# A minibinder on the methionine-rich face of a YD repeat-containing protein

The surface that this binder covers, on a YD repeat-containing protein from Prevotellaceae, consists of β-strands and their connecting loops. It is unusually rich in methionine, whose flexible, nonpolar side chain can mould itself to many shapes. Several glutamines and an arginine supply polar groups.

Target sequence: MKKLTMMIAALAMAMTMQAQTKFHDVEANEAKGAVKSISMTMMGMPRNTTFTQDGKMQQDGLTDVKYDENGYIQSAKMSMQGQEADVKFAWEDGKLVKQTINAMGQEIVQAFVYDENGLVKTQKMNMMGQDVEIPLTDYKFDDKGNWISRKMSMMGQEMEITRTITYYE

The binder has 87 residues and meets this surface with its second and fourth helices and nearby loops.

Starting binder: GARELLEAFLPEGTEKQNKQARFLYGLYEFFAEKYPEYSGIADEVFKELLEELKTLNYNDAIPYIIFLIARFMKLVKEKVKAYEESN

Predicted complex (target, then binder):
């Protein structure tokens, strides 16, 4: 009884650890762990995203969210003040590698290039038939290993991106 | 030109408006460098969008950047098409 009970408990713990979250929207937001909220600021404007304990994001203007059978976001609609975009998401090995955004009849393709530690080092954007590389540098991290500050250089402007991350427990 | 318009805008704009105007100017410069034969069209689009910034009130930078890029691309394409059809 005692040895079999302990074996069953160990197996249940391993199965629970493998199924940490049903949805992977935390990973879609370049984060890991039991994230409760991300408040991000760029150009003096905030964006707030919250997550359920099973990893599903909620943010203003995000609707028509569709997932694959493994809980990876595949598409959504993003709106702000009467403007609407359709976003498609592509995943490789549990990492978001591409977003294809259709807004105002224009297609914008963003690709994400990861370093060997899983950190995005470069974004690539196709814009007006030209490939634009957007390096991401000067990362700073919180005590759980998620970035809370980085710099993005785009269109001759260097922009600091900051975020505040809260966690469950 | 576009630079003079930007410089006239900045003293009158809010901090948010000025960041947006500088980003828009970067889009203008990018297009004018890659397609110098359409630099006059780029000037027109920059002027139109710079004026629109006075009335737009986006409160999320990520959607704003995406929609500004998309709007710039749309207007440039429309004006290039109209120019080519009349010539």

All structures here are predictions, and every outcome is computed from the modelled interface rather than measured. Each mutant is compared with the baseline, the best design up to that point.

## Gly26→Ser and Leu27→Arg

With these two replacements in helix 2, computed binding goes down sharply. In the baseline, binder Leu27 rests against target Met127 and Met155, while Gly26 only grazes Met155. The mutant cannot be placed reliably on the target, so its contacts are unknown. Forcing a charged arginine among methionines is a plausible cause, but the serine may share the blame.

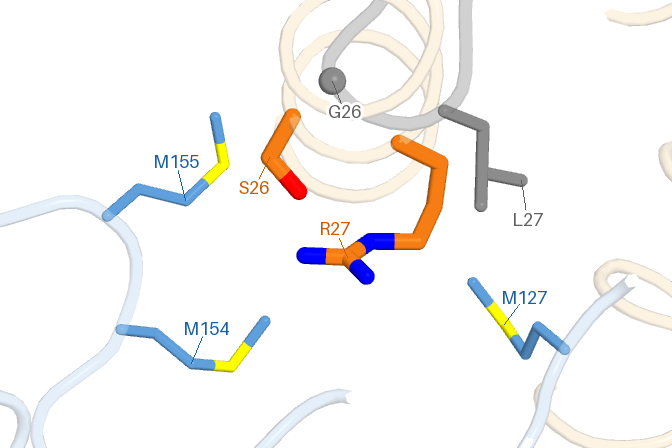
Gly26→Ser and Leu27→Arg are shown with the old residues in gray, the new in orange, and target Met127, Met154 and Met155 in blue. In every panel, a dashed line is a polar contact in that particular model; the text goes by what most predictions agree on, which may be fewer bonds.

## Ile62→Met

Methionine at this helix 4 position leaves computed binding about the same. The isoleucine lies against target Met40 and Arg47, whereas the methionine only brushes them, which suggests that a close fit here contributes little. The baseline keeps Ile62.

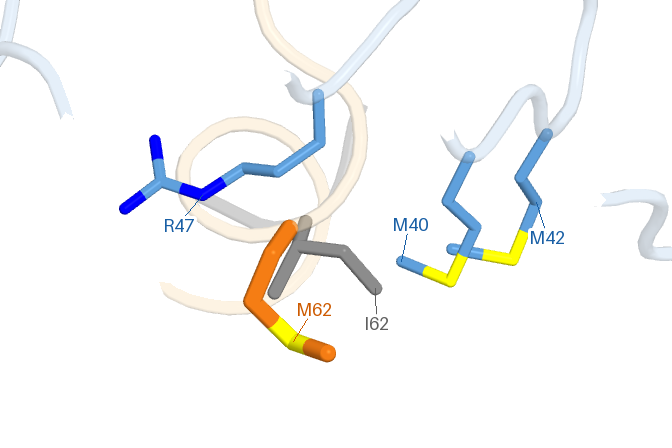
Ile62→Met is shown beside target Met40, Met42 and Arg47.

## Ala61→Tyr

Enlarging Ala61 in helix 4 to tyrosine is predicted to make little difference. Alanine touches target Met42 and Met45, and tyrosine keeps only Met45. The ring apparently finds room without adding useful packing, and it is not retained.

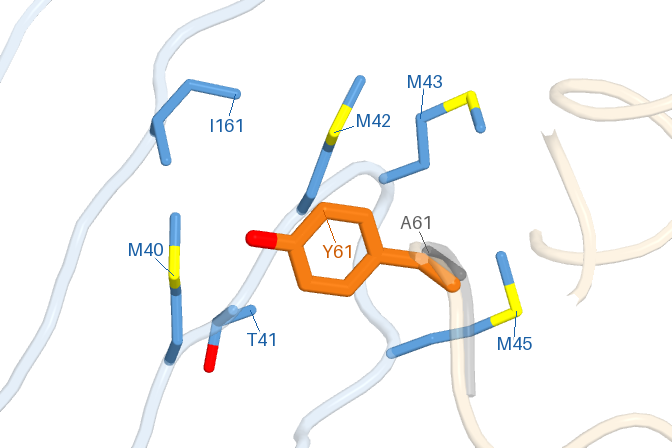
Ala61→Tyr is shown among target residues including Met40, Met42, Met43 and Met45.

## Asn57→Lys

Computed binding holds steady when this loop asparagine becomes lysine. The backbone of Asn57 forms a hydrogen bond with target Gln81, but the lysine has no lasting contact with the target. Binder Phe23 also loses target Met159. Neither interaction seems essential, and the baseline stands.

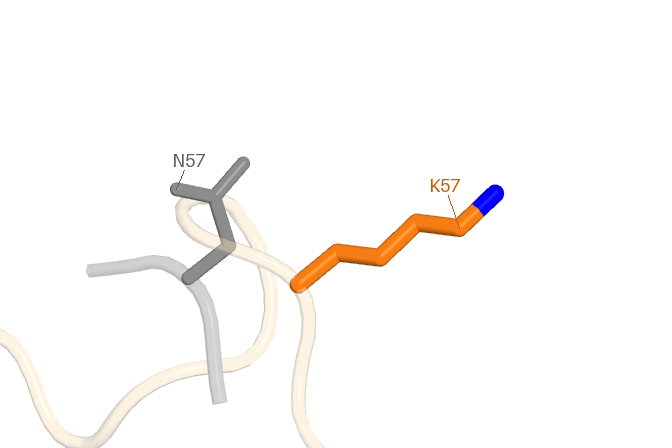
Asn57→Lys is shown with the old binder laid onto the new pose and no target residue near enough to draw.

## Ile62→Thr

A smaller, polar threonine at position 62 has no appreciable effect on predicted binding. It gives up target Met40 but stays against Arg47 and forms a hydrogen bond with it, while binder Phe23 gains target Met43. These gains may offset the lost nonpolar contact. Isoleucine stays.

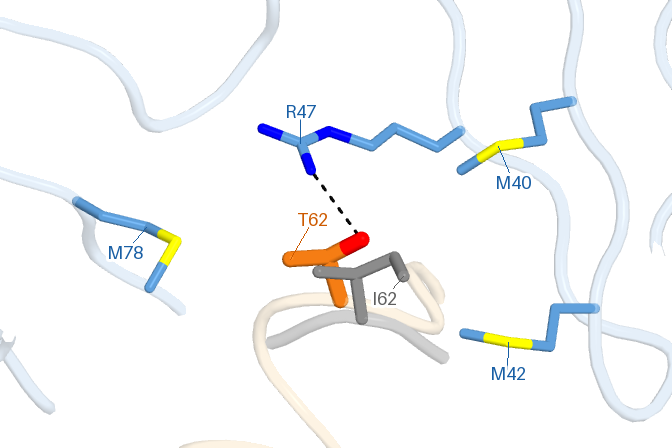
Ile62→Thr is shown with target Met40, Met42, Arg47 and Met78.

## Asn57→Val

Valine in place of the loop residue Asn57 leaves computed binding level. The hydrogen bond to target Gln81 survives, as it can when the backbone makes the bond and only the side chain changes. The starting design remains the baseline.

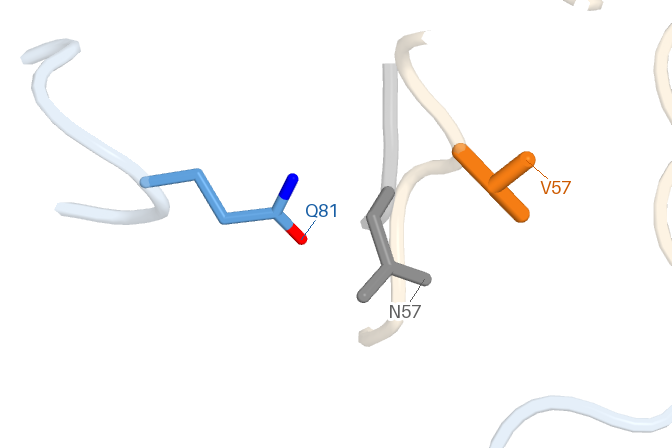
Asn57→Val is shown next to target Gln81.

## Phe67→Arg

Replacing Phe67 in helix 4 with arginine is predicted to diminish binding greatly. The phenylalanine ring occupies a broad site formed by target Met80, Gln83, Glu84, Ala85, Ala103 and Met104. No trustworthy bound arrangement emerges for the mutant, which is set aside. The likely cost is the loss of aromatic packing together with the burial of a charge, even with Glu84 nearby.

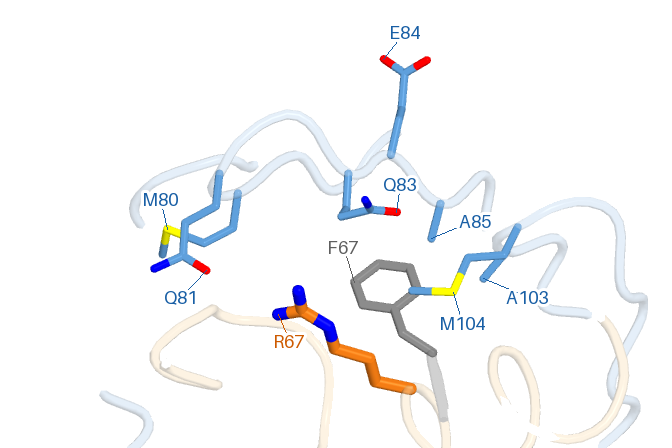
Phe67→Arg is shown with target residues including Met80, Gln83, Glu84 and Met104.

## Gln20→Phe

Computed binding goes up when Gln20 in helix 2 becomes phenylalanine. The glutamine scarcely reaches target Met43 and Met45, whereas the ring settles against both. Aromatic rings pair well with the sulfur and methyl group of methionine, which probably explains the gain.

Contacts also shift elsewhere. Binder Ala61, Tyr64 and Ile66 gain target Met43, Met80 and Met78, respectively. Binder Tyr35 loses its hydrogen bond to target Gln130, and binder Ile65 leaves target Met42. Phe20 enters the baseline.

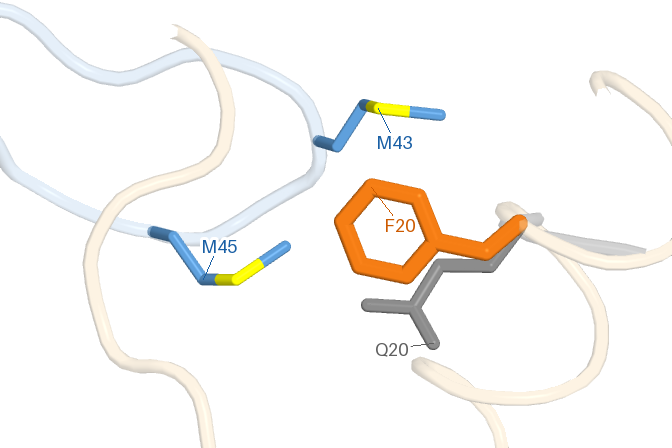
Gln20→Phe is shown beside target Met43 and Met45.

## Phe23→Ile

Isoleucine at position 23 in helix 2 neither raises nor lowers computed binding appreciably. The side chain trades target Met154 and Met155 for Met43. Binder Phe30 also loses Met155, while binder Ile65 picks up Met154 and Lys77 reaches target Met128. Packing seems to be redistributed without net benefit, and Phe23 is kept.

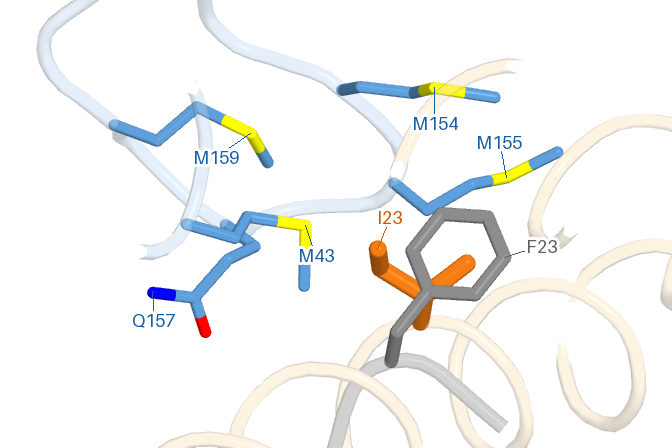
Phe23→Ile is shown with target Met43, Met154, Met155, Gln157 and Met159.

## Phe67→Tyr

Tyrosine at position 67 is predicted to boost binding. The ring keeps target Met80 and Met104 and gains Gln81, while leaving Gln83, Glu84, Ala85 and Ala103. Binder Leu56 now meets Gln81 too, as does binder Tyr64, which leaves Met80. Binder Tyr35 regains its hydrogen bond to target Gln130.

Unlike arginine, tyrosine preserves an uncharged aromatic ring, and its hydroxyl may suit the polar edge near Gln81. No hydrogen bond from that hydroxyl is seen, however, so the reason for the gain is uncertain. Tyr67 is carried forward.

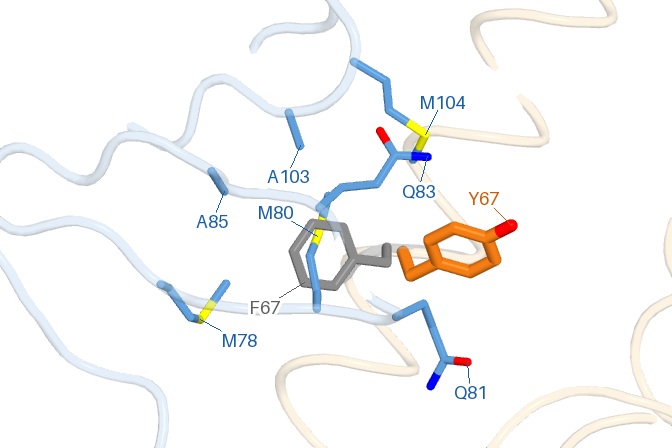
Phe67→Tyr is shown among target residues including Met80, Gln81 and Met104.

## Ile62→Leu

Predicted binding is essentially unchanged with leucine at position 62. In this baseline the isoleucine touches target Met42 and Arg47, while leucine only skims Met42. Binder Ala61 and Pro63 gain target Met45 and Arg47, respectively, and binder Leu56 loses target Gln81. The neighbours may compensate for the looser fit. The replacement is not adopted.

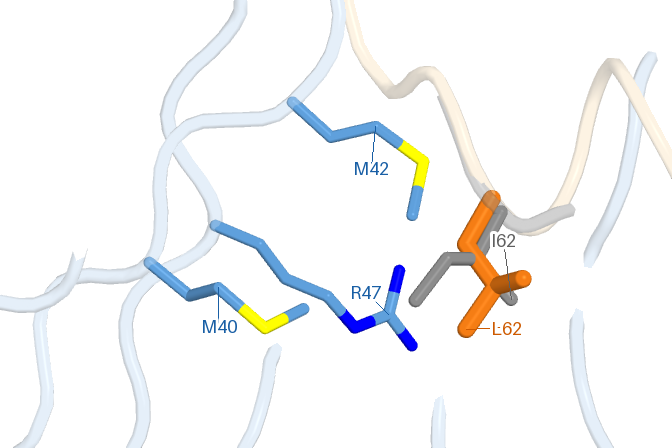
Ile62→Leu is shown with target Met40, Met42 and Arg47.

## Tyr64→Ile and Val76→Phe

With both of these helix 4 replacements, computed binding goes up. Position 64 switches from target Gln81 to Met45. Phe76 reaches target Met128, where the shorter valine has no persistent contact in the baseline. Binder Tyr35, Ile65 and Met73 also gain packing against target Met128, Met154 and Ile108, respectively.

Each replacement puts a nonpolar side chain against a methionine, so either or both could be responsible. The pair joins the baseline.

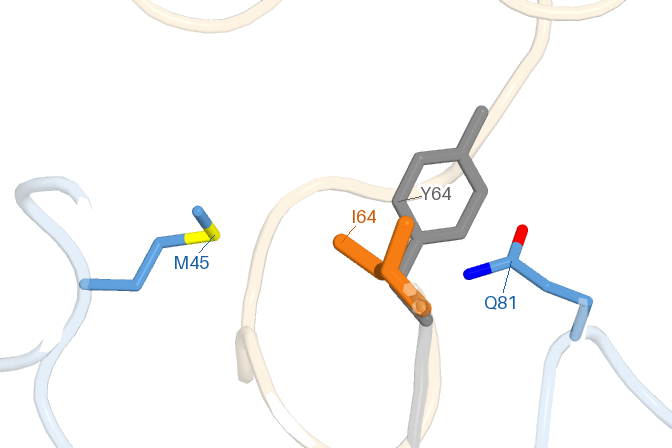
Tyr64→Ile is shown with target Met45 and Gln81.

## Ile64→Val

Shortening Ile64 to valine leaves computed binding much as it is. Valine loses target Met45 and lies just within reach of Gln81. Binder Ala61 takes up Met45 and Ile66 gains target Met80, while binder Pro63 and Met73 lose target Met78 and Ile108. The contact between position 64 and Met45 thus appears dispensable, although this does not separate the benefit of adding Phe76 from that of removing Tyr64. Ile64 remains.

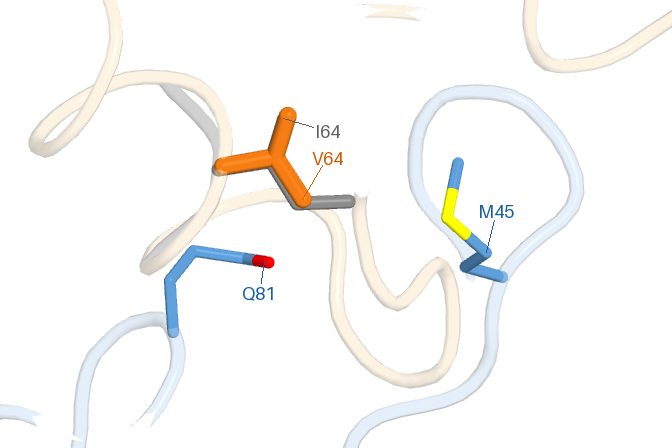
Ile64→Val is shown with target Met45 and Gln81.

## Asp60→Trp

Exchanging this loop aspartate for tryptophan is predicted to be roughly neutral. Asp60 forms a salt bridge with target Arg47. Tryptophan forfeits it but spreads across target Met40, Met42, Met45, Pro46 and Arg47. Meanwhile binder Lys34 and Ile62 lose target Gln130 and Arg47. The wider nonpolar contact may simply balance these losses, and the baseline keeps Asp60.

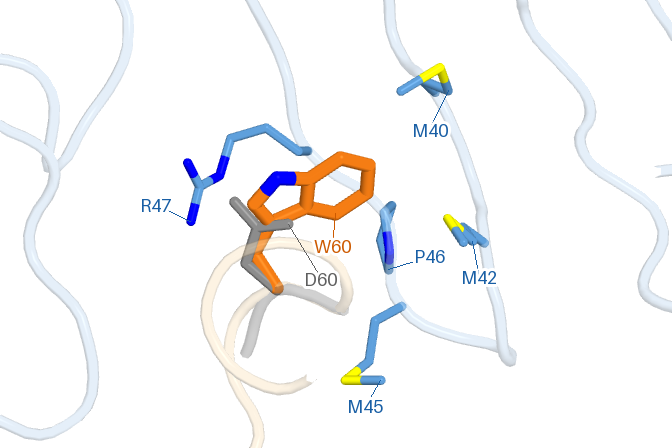
Asp60→Trp is shown with target Met40, Met42, Met45, Pro46 and Arg47.

## Leu27→Val and Tyr35→Asn

These replacements, in helix 2 and the loop after it, together leave computed binding about the same. Val27 keeps target Met155 but loses Met127. Asn35 retains neither the tyrosine's packing against target Met128 nor its hydrogen bond to that residue's backbone. Binder Phe30 also loses Met155, but binder Ile69 and Ile66 gain target Met127 and Met80, perhaps compensating. Valine, unlike arginine, keeps position 27 nonpolar, which may be why it is tolerated. Neither replacement is kept.

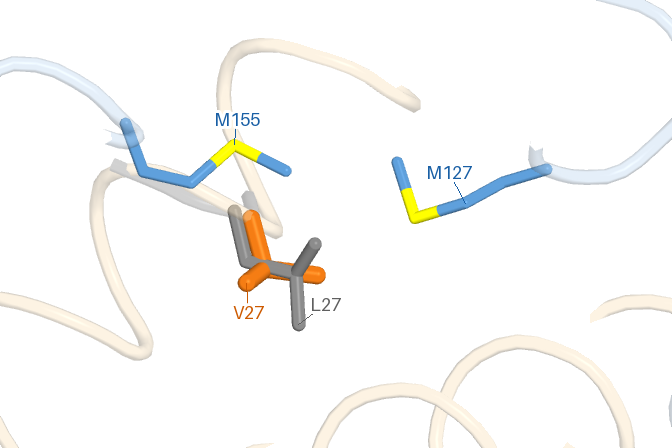
Leu27→Val is shown beside target Met127 and Met155.

## The resulting design

The best design of the series carries Gln20→Phe, Tyr64→Ile, Phe67→Tyr and Val76→Phe. Its computed binding is far better than that of the starting binder, and its interface is predicted with confidence.

Final binder: GARELLEAFLPEGTEKQNKFARFLYGLYEFFAEKYPEYSGIADEVFKELLEELKTLNYNDAIPIIIYLIARFMKLFKEKVKAYEESN

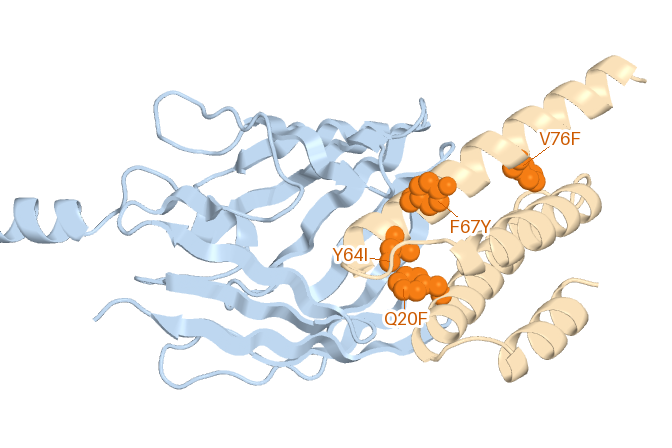
The whole final complex is shown with the target in pale blue, the binder in pale orange, and side chains that differ from the start as orange spheres.

## What this target wants from a binder

The predictions favor uncharged, mostly nonpolar side chains laid against the target's methionines. The clearest preferences are phenylalanine at binder position 20, against target Met43 and Met45, and an aromatic ring at 67, preferably tyrosine, beside target Gln81 and Met104. Ile64 and Phe76 are favored as a pair. Around them, binder Phe23, Leu27, Phe30 and Phe31 cover target Met127, Met128, Met154 and Met155, while binder Ile66, Ile69 and Met73 line the strands.

Binder positions 57, 60, 61 and 62 tolerate the replacements tried, but neither extra bulk nor a new hydrogen bond there improves computed binding. The predictions argue against putting charge into the methionine patches: arginine is strongly disfavored at 67, and probably at 27, where it is tested only together with Ser26.